The target was the bacterial small ribosomal subunit protein bS6, whose residues carry no prefix here: MRKYEVLFIANPDIDEDSLNGVIEKISGWIQASGGVVEKVENWGKKRLTYRIQKQRDGQYVLITANMEPSATKELSNNLRFVESIIRSMITLVEE

The starting antibody Fv, with heavy (H:) and light (L:) chains each numbered sequentially, was: VH: EVQLVESGGGLVQPGGSLRLSCAASGFTFSDFLMSWVRQAPGKGPEWVANINADGDIIHYVDSVKGRFTISRDNAKNSLYLQMNSLRAEDTAVYYCARYNYLLEALAYWGQGTLVTVSS VL: DIQMTQSPSSLSASVGDRVTVTCRASEFTRRFVNWYQQKPGKAPKVLIYADSRLRSGVPSRFSGSGSGTDFTLTISSLQPEDFATYYCQQNSNYLMTFGQGTKLEIK

Predicted complex (target, then binder):
């Protein structure tokens, strides 16, 4: 188990219930891999530094989780198929 | 508006069983983790159980493991708590609640249904 | 498991007073603490989440702070409608833990 940060950017016009559903799905994938979600941080609506999918803004969410290193690749692959996610990144937290 | 309406409470003898129901409306029920929380008279709330949106990830407080079963029927927008082998210490108001991942908190609660376990 | 211990268990204060309620976690977890208000005969309501963020519609006289294992809820100028019981809450390993509560009575 290592600590990871999962940052994702959702479409800026996503409603709160749909965003909660995205986090629920990610939490499910983390738990199915034997991981544990530690914290969810809502960073809110932010402007993008460049256009992604012809959008200027995004809804930023940071998920901190304890996961096996081997599970991060599968999670990254799953995140690519979430239509409302513009971008995602999984980063190892160094202590 | 989000509404959660609990039912099925009542008076039951120790060792008995009850099934609680919670009817949900005003939101897409199948997208949300749902919880049961109970509150004994004069005490603080006690979380009882969680069930994820798909119904395949479930957690219980230790004191109810093996006796209570949380379940959901997403087609009926309904959450359930089957309570078996009831004890006096299970006496409480039982609340249905919706978890919000953005708050990491129970953002919506029903008005509760009273369960009394007494001989 | 994490235990949340609140103090005081009850408190009497006058309208206009500054009121502080404390909550201590039994161990350091880096997890957020939430604060709920419960009025007699009603379900609890979230006031503050993520230690210090006010839920929409909550008056600005409410504030939360804390770090480590010690957390506080402050009401800067007590109003008559603030008579209630206040609970802190923290998540740990998918378990939710509430404090025992602080009953706030208006003199």
């Amino acid at each position: 188990m290592r600590k990871y940060e999962v940052l994702f950017i959702a479409n800026p016009d996503i409603d709160e219930d749909s965003l909660n559903g995205v986090i629920e799905k990610i939490s499910g994938w983390i738990q199915a891999s034997g991981g544990v979600v530690e914290k969810v941080e809502n960073w809110g609506k932010k402007r993008l530094t460049y256009r992604i999918q012809k959008q200027r803004d995004g809804q930023y969410v940071l998920i901190t989780a304890n996961m096996e290193p081997s599970a991060t690749k599968e999670l990254s692959n799953n995140l690519r198929f979430v239509e409302s996610i513009i971008r995602s990144m999984i980063t190892l937290v160094e202590e | 508006e989000v509404q959660l309406v609990e039912s099925g409470g009542g008076l039951v003898q120790p060792g008995g069983s009850l099934r609680l129901s919670c009817a949900a409306s005003g939101f897409t029920f199948s997208d949300f983790l749902m919880s049961w929380v109970r509150q004994a008279p004069g005490k603080g709330p006690e979380w009882v159980a969680n069930i994820n949106a798909d119904g395949d990830i479930i957690h219980y407080v230790d004191s109810v493991k093996g006796r209570f079963t949380i379940s959901r029927d997403n087609a009926k927008n309904s959450l359930y708590l089957q309570m078996n082998s009831l004890r006096a210490e299970d006496t409480a108001v039982y609340y249905c609640a919706r978890y919000n991942y953005l708050l990491e908190a129970l953002a919506y609660w029903g008005q509760g249904t009273l369960v009394t376990v007494s001989s | 498991d994490i235990q949340m211990t609140q103090s005081p268990s009850s408190l009497s204060a006058s309208v206009g007073d500054r009121v502080t309620v404390t909550c201590r976690a039994s161990e350091f977890t880096r997890r957020f603490v939430n604060w709920y208000q419960q009025k007699p005969g009603k379900a609890p309501k979230v006031l503050i989440y993520a230690d210090s963020r006010l839920r929409s519609g909550v008056p600005s006289r409410f504030s939360g702070s804390g770090s480590g294992t010690d957390f506080t809820l402050t009401i800067s100028s007590l109003q008559p409608e603030d008579f209630a019981t206040y609970y802190c809450q923290q998540n740990s390993n998918y378990l939710m833990t509430f404090g025992q509560g602080t009953k706030l009575e208006i003199k």

All structures and binding outcomes here were computed, and experiments might show otherwise.

## Mutant 1

Asparagine in place of H:Asp31 and tryptophan in place of H:Tyr101 gave a large predicted gain and became the incumbent. In CDR-H1, the aspartate had only grazed the target, whereas asparagine lay against Asp17 and Gly21 and hydrogen-bonded to the Asp17 backbone. In CDR-H3, tryptophan kept tyrosine's contacts with helix residues Asn20, Ile23, Glu24 and Ser27 and also reached strand residues Val37 and Val40. Removing an acid near Asp17 and covering more nonpolar surface may both have helped, although H:Arg98 lost its salt bridge to Asp17.

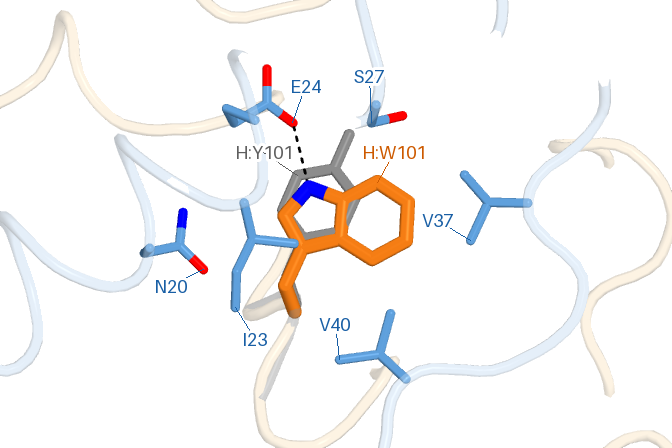
Tryptophan (orange) in place of H:Tyr101 (gray), with target residues including Ile23, Val37 and Val40 in blue. Throughout, dashed lines are the polar contacts of just the one model drawn; the discussion ignores those that don't recur across predictions.

## Mutant 2

With histidine in place of H:Phe32, tyrosine in place of H:Asn52 and glutamine in place of H:His59, the design ranked far lower. The phenylalanine had rested on Asp17 and Asn20, while the other two were peripheral. The mutant could not be placed reliably, leaving the cause open.

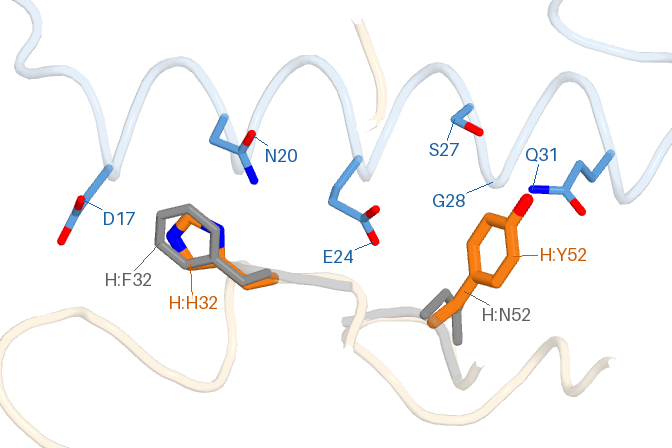
Histidine in place of H:Phe32 and tyrosine in place of H:Asn52, overlaid on the incumbent's pose near Asp17, Asn20 and Glu24.

## Mutant 3

Arginine in place of H:Trp101 and glycine in place of L:Tyr94 came out far behind in the prediction. The pose shifted, and arginine merely brushed Glu83. Glycine kept none of tyrosine's contacts with Gln31, Val36 and Val37 in CDR-L3. Losing both aromatic rings probably left too little to cover the target's valines.

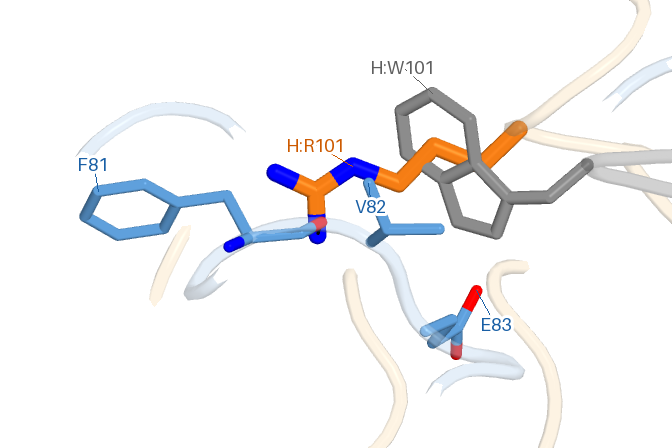
Arginine in place of H:Trp101 near Phe81, Val82 and Glu83, with the old binder overlaid on the new pose.

## Mutant 4

A large predicted loss followed isoleucine in place of H:Leu33 and phenylalanine in place of H:Ala53. The leucine had only skirted Glu24, but the CDR-H2 alanine sat against it and hydrogen-bonded to it through its backbone. No dependable pose emerged; a ring may not fit so close to the helix.

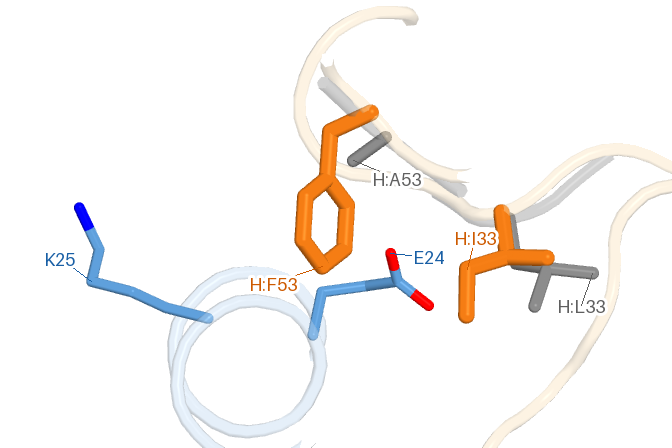
Phenylalanine in place of H:Ala53 and isoleucine in place of H:Leu33, overlaid on the incumbent's pose beside Glu24 and Lys25.

## Mutant 5

The mutant with serine in place of H:Phe32 and methionine in place of H:Leu102 ranked much lower. It bound in a different modelled pose, with serine hydrogen-bonding to Glu24 rather than covering Asp17 and Asn20. Methionine retained leucine's contacts with Leu19 and Asn42 but not Ile23. The missing ring may have loosened CDR-H1's seat on the helix.

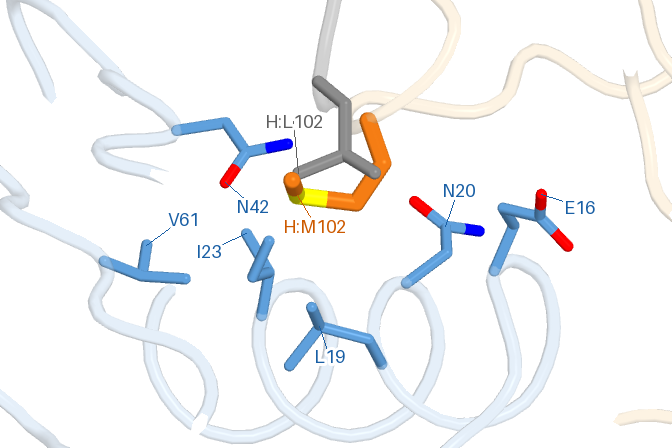
Methionine in place of H:Leu102, with Leu19, Ile23 and Asn42.

## Mutant 6

Phenylalanine in place of H:Thr28 and threonine in place of H:Trp101 fell far behind in the prediction. H:Thr28 had bonded to Asp17 through its backbone. The new pose was uncertain, but a short threonine at H:101 seems unlikely to span helix and strand as tryptophan did.

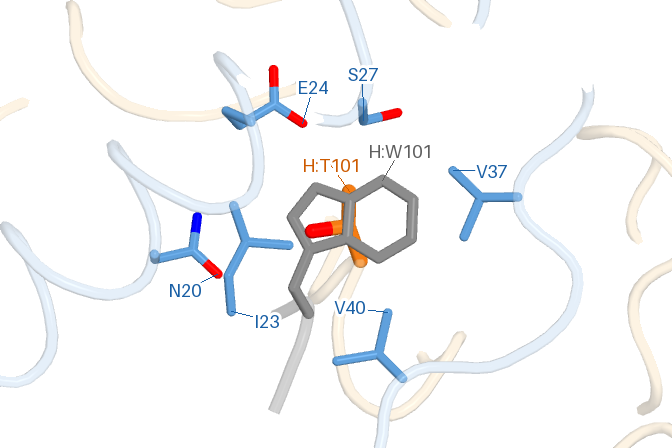
Threonine in place of H:Trp101, overlaid on the incumbent's pose near Ile23, Glu24, Val37 and Val40.

## Mutant 7

Serine in place of H:Asn31, together with arginine in place of H:Ala53, brought a large predicted loss. Both original residues had hugged the helix, at Asp17 and Glu24 respectively. No credible pose was found. Arginine might have complemented Glu24, but its bulk and the neighbouring Lys25 may have counted against it.

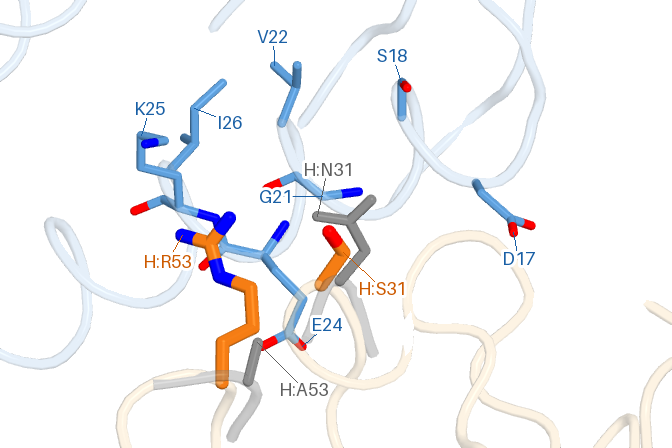
Serine in place of H:Asn31 and arginine in place of H:Ala53, overlaid on the incumbent's pose along Asp17, Gly21, Glu24 and Lys25.

## Mutant 8

Histidine in place of H:Asn31 and lysine in place of L:Phe32 ranked about level, so the incumbent stayed. Histidine preserved asparagine's hydrogen bonds, added one to Asp17 and touched Ser18. In CDR-L1, lysine gave up phenylalanine's contacts with Lys39 and Glu41. The swaps may have offset each other, or both may have mattered little.

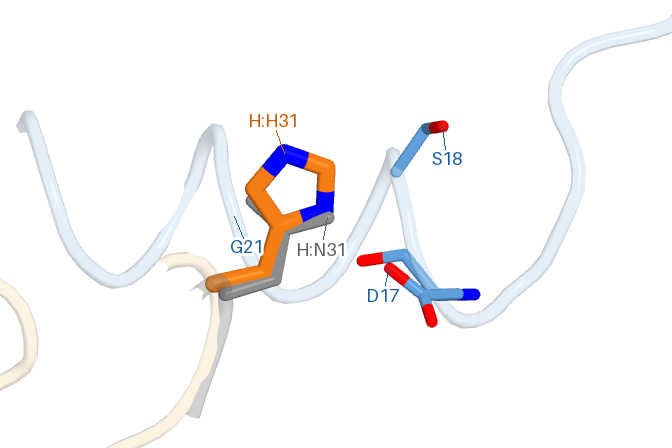
Histidine in place of H:Asn31, beside Asp17, Ser18 and Gly21.

## Mutant 9

Leucine in place of H:Asn31, proline in place of H:Glu104 and tyrosine in place of L:Arg31 came out ahead in the prediction, and all three passed into the new incumbent. Leucine still lay on Asp17 and Gly21 and kept the backbone bond to Asn20. Proline hardly reached Val40, where glutamate had been in close contact, and tyrosine leaned on Glu38. Each swap gave up a hydrogen bond to the target's backbone, so the contacts did not explain the gain. Proline may have stiffened CDR-H3 or removed an acid from near Glu38 and Glu41.

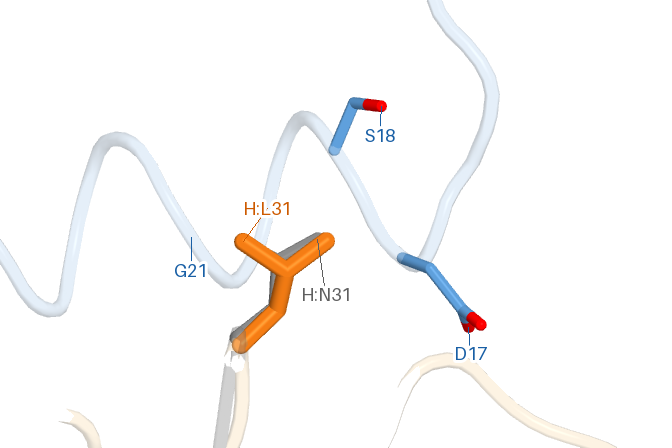
Leucine in place of H:Asn31, next to Asp17, Ser18 and Gly21.

## Mutant 10

The prediction put alanine in place of H:Thr28, leucine in place of H:Asn100 and valine in place of L:Arg53 far behind. Beyond the threonine's backbone bond to Asp17, these positions had made only glancing contact, with Asn20 and Asn42. The pose became unreliable, for reasons the contacts did not reveal.

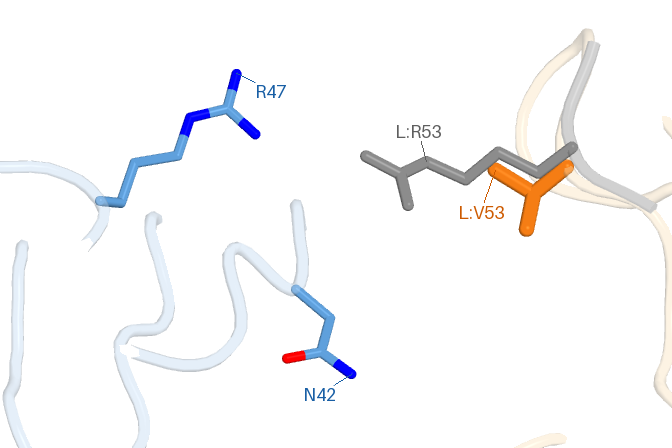
Valine in place of L:Arg53, overlaid on the incumbent's pose near Asn42 and Arg47.

## Mutant 11

Histidine in place of H:Leu33, glutamine in place of H:Asp54 and asparagine in place of L:Tyr94 ranked far lower, with no trustworthy pose. Neutral glutamine could not reproduce the aspartate's salt bridge to Lys25, and asparagine lacked the ring that had covered Val36 and Val37. Either change might have contributed, as might the swap at the more peripheral H:Leu33.

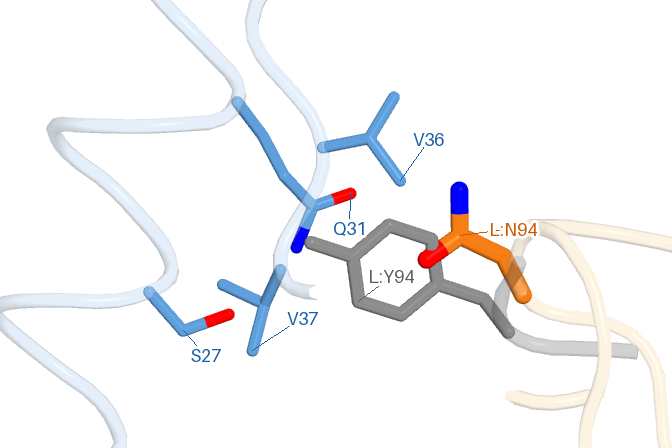
Asparagine in place of L:Tyr94, overlaid on the incumbent's pose by Gln31, Val36 and Val37.

## Mutant 12

Tryptophan in place of H:Phe27 and proline in place of H:Leu102 produced a large predicted loss. The phenylalanine had scarcely met Asp17, while the leucine nestled against Glu16 and Leu19. The complex could not be modelled with confidence; proline may have bent the backbone beside H:Trp101.

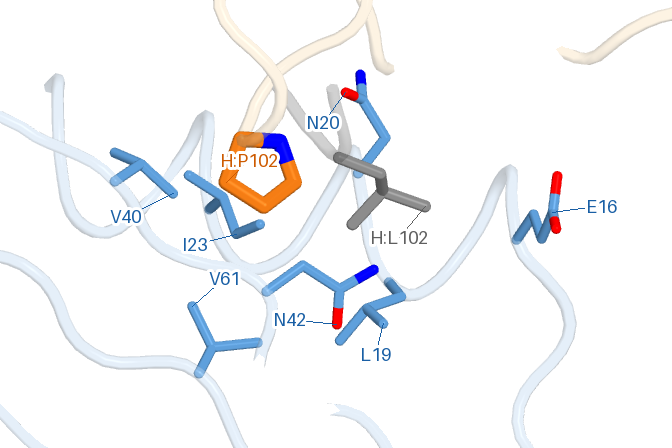
Proline in place of H:Leu102, overlaid on the incumbent's pose near Glu16, Leu19 and Ile23.

## Mutant 13

With serine in place of H:Asn100 and phenylalanine in place of H:Leu102, the design came out far behind in the prediction. Serine lost asparagine's faint contact with Asn20, and phenylalanine lay on Asn20 rather than Glu16 and Leu19. The pose moved, separating H:Ile57 from Gly28 and L:Asn93 from Val36. The ring may have been the wrong shape for leucine's niche.

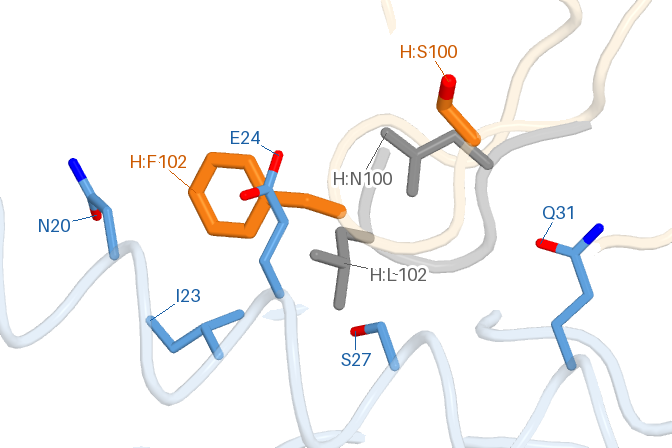
Phenylalanine in place of H:Leu102 and serine in place of H:Asn100 near Asn20, Ile23 and Glu24, with the old binder overlaid on the new pose.

## Mutant 14

Histidine in place of H:Tyr99, methionine in place of L:Phe32 and proline in place of L:Asn93 ranked much lower and yielded no convincing pose. The original residues had brushed Asn20, covered Lys39 and Glu41, and touched Val36, respectively. Since mutant 8 had held level without L:Phe32, the other swaps seemed likelier causes.

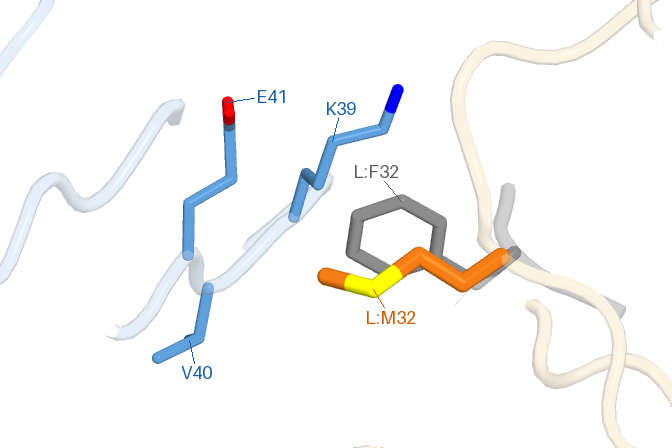
Methionine in place of L:Phe32, overlaid on the incumbent's pose beside Lys39, Val40 and Glu41.

## Mutant 15

Aspartate in place of H:Leu31 and glycine in place of H:Ala105 led to a large predicted loss. The pose changed, and aspartate kept none of leucine's contacts with Asp17, Asn20 and Gly21. Neither residue at H:105 steadily touched the target. Repulsion from Asp17 would agree with mutant 1, though glycine could also have loosened CDR-H3.

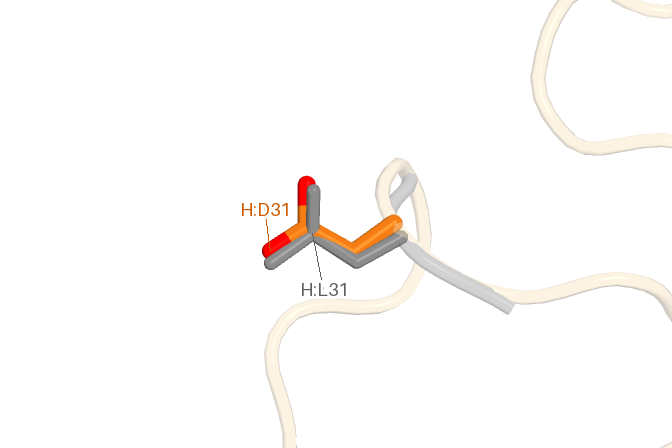
Aspartate in place of H:Leu31, with the old binder overlaid on the new pose and no target residue close enough to draw.

## What the predictions favored

Mutant 9 was the best design, ranking far higher than the start with a confidently predicted interface. It carried H:Leu31, H:Trp101, H:Pro104 and L:Tyr31.

Its sequence was: VH: EVQLVESGGGLVQPGGSLRLSCAASGFTFSLFLMSWVRQAPGKGPEWVANINADGDIIHYVDSVKGRFTISRDNAKNSLYLQMNSLRAEDTAVYYCARYNWLLPALAYWGQGTLVTVSS VL: DIQMTQSPSSLSASVGDRVTVTCRASEFTRYFVNWYQQKPGKAPKVLIYADSRLRSGVPSRFSGSGSGTDFTLTISSLQPEDFATYYCQQNSNYLMTFGQGTKLEIK

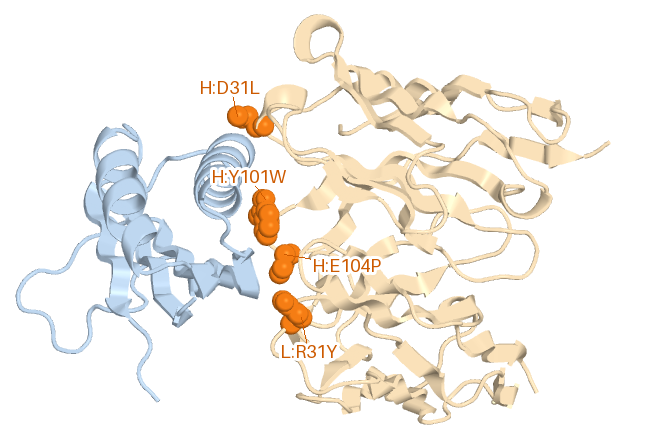
The final complex, with the target in pale blue, the binder in pale orange and side chains changed from the start as orange spheres.

Because swaps always came in groups, each position's preference remained an inference. The predictions favored a large aromatic at H:101, bridging the helix at Ile23 and the strand at Val37 and Val40, with leucine at H:102 against Leu19 and tyrosine at L:94 over Val36 and Val37. Along the helix, they favored an uncharged residue at H:31 (leucine, asparagine or histidine), phenylalanine at H:32, a small residue at H:53 against Glu24, and an acid at H:54 facing Lys25. Near the strand, the best design had proline at H:104 and tyrosine at L:31, despite the hydrogen bonds this cost.

The predictions argued against an acid at H:31 beside Asp17, bulk at H:53, replacing H:Leu102, and giving up the rings at H:32, H:101 or L:94.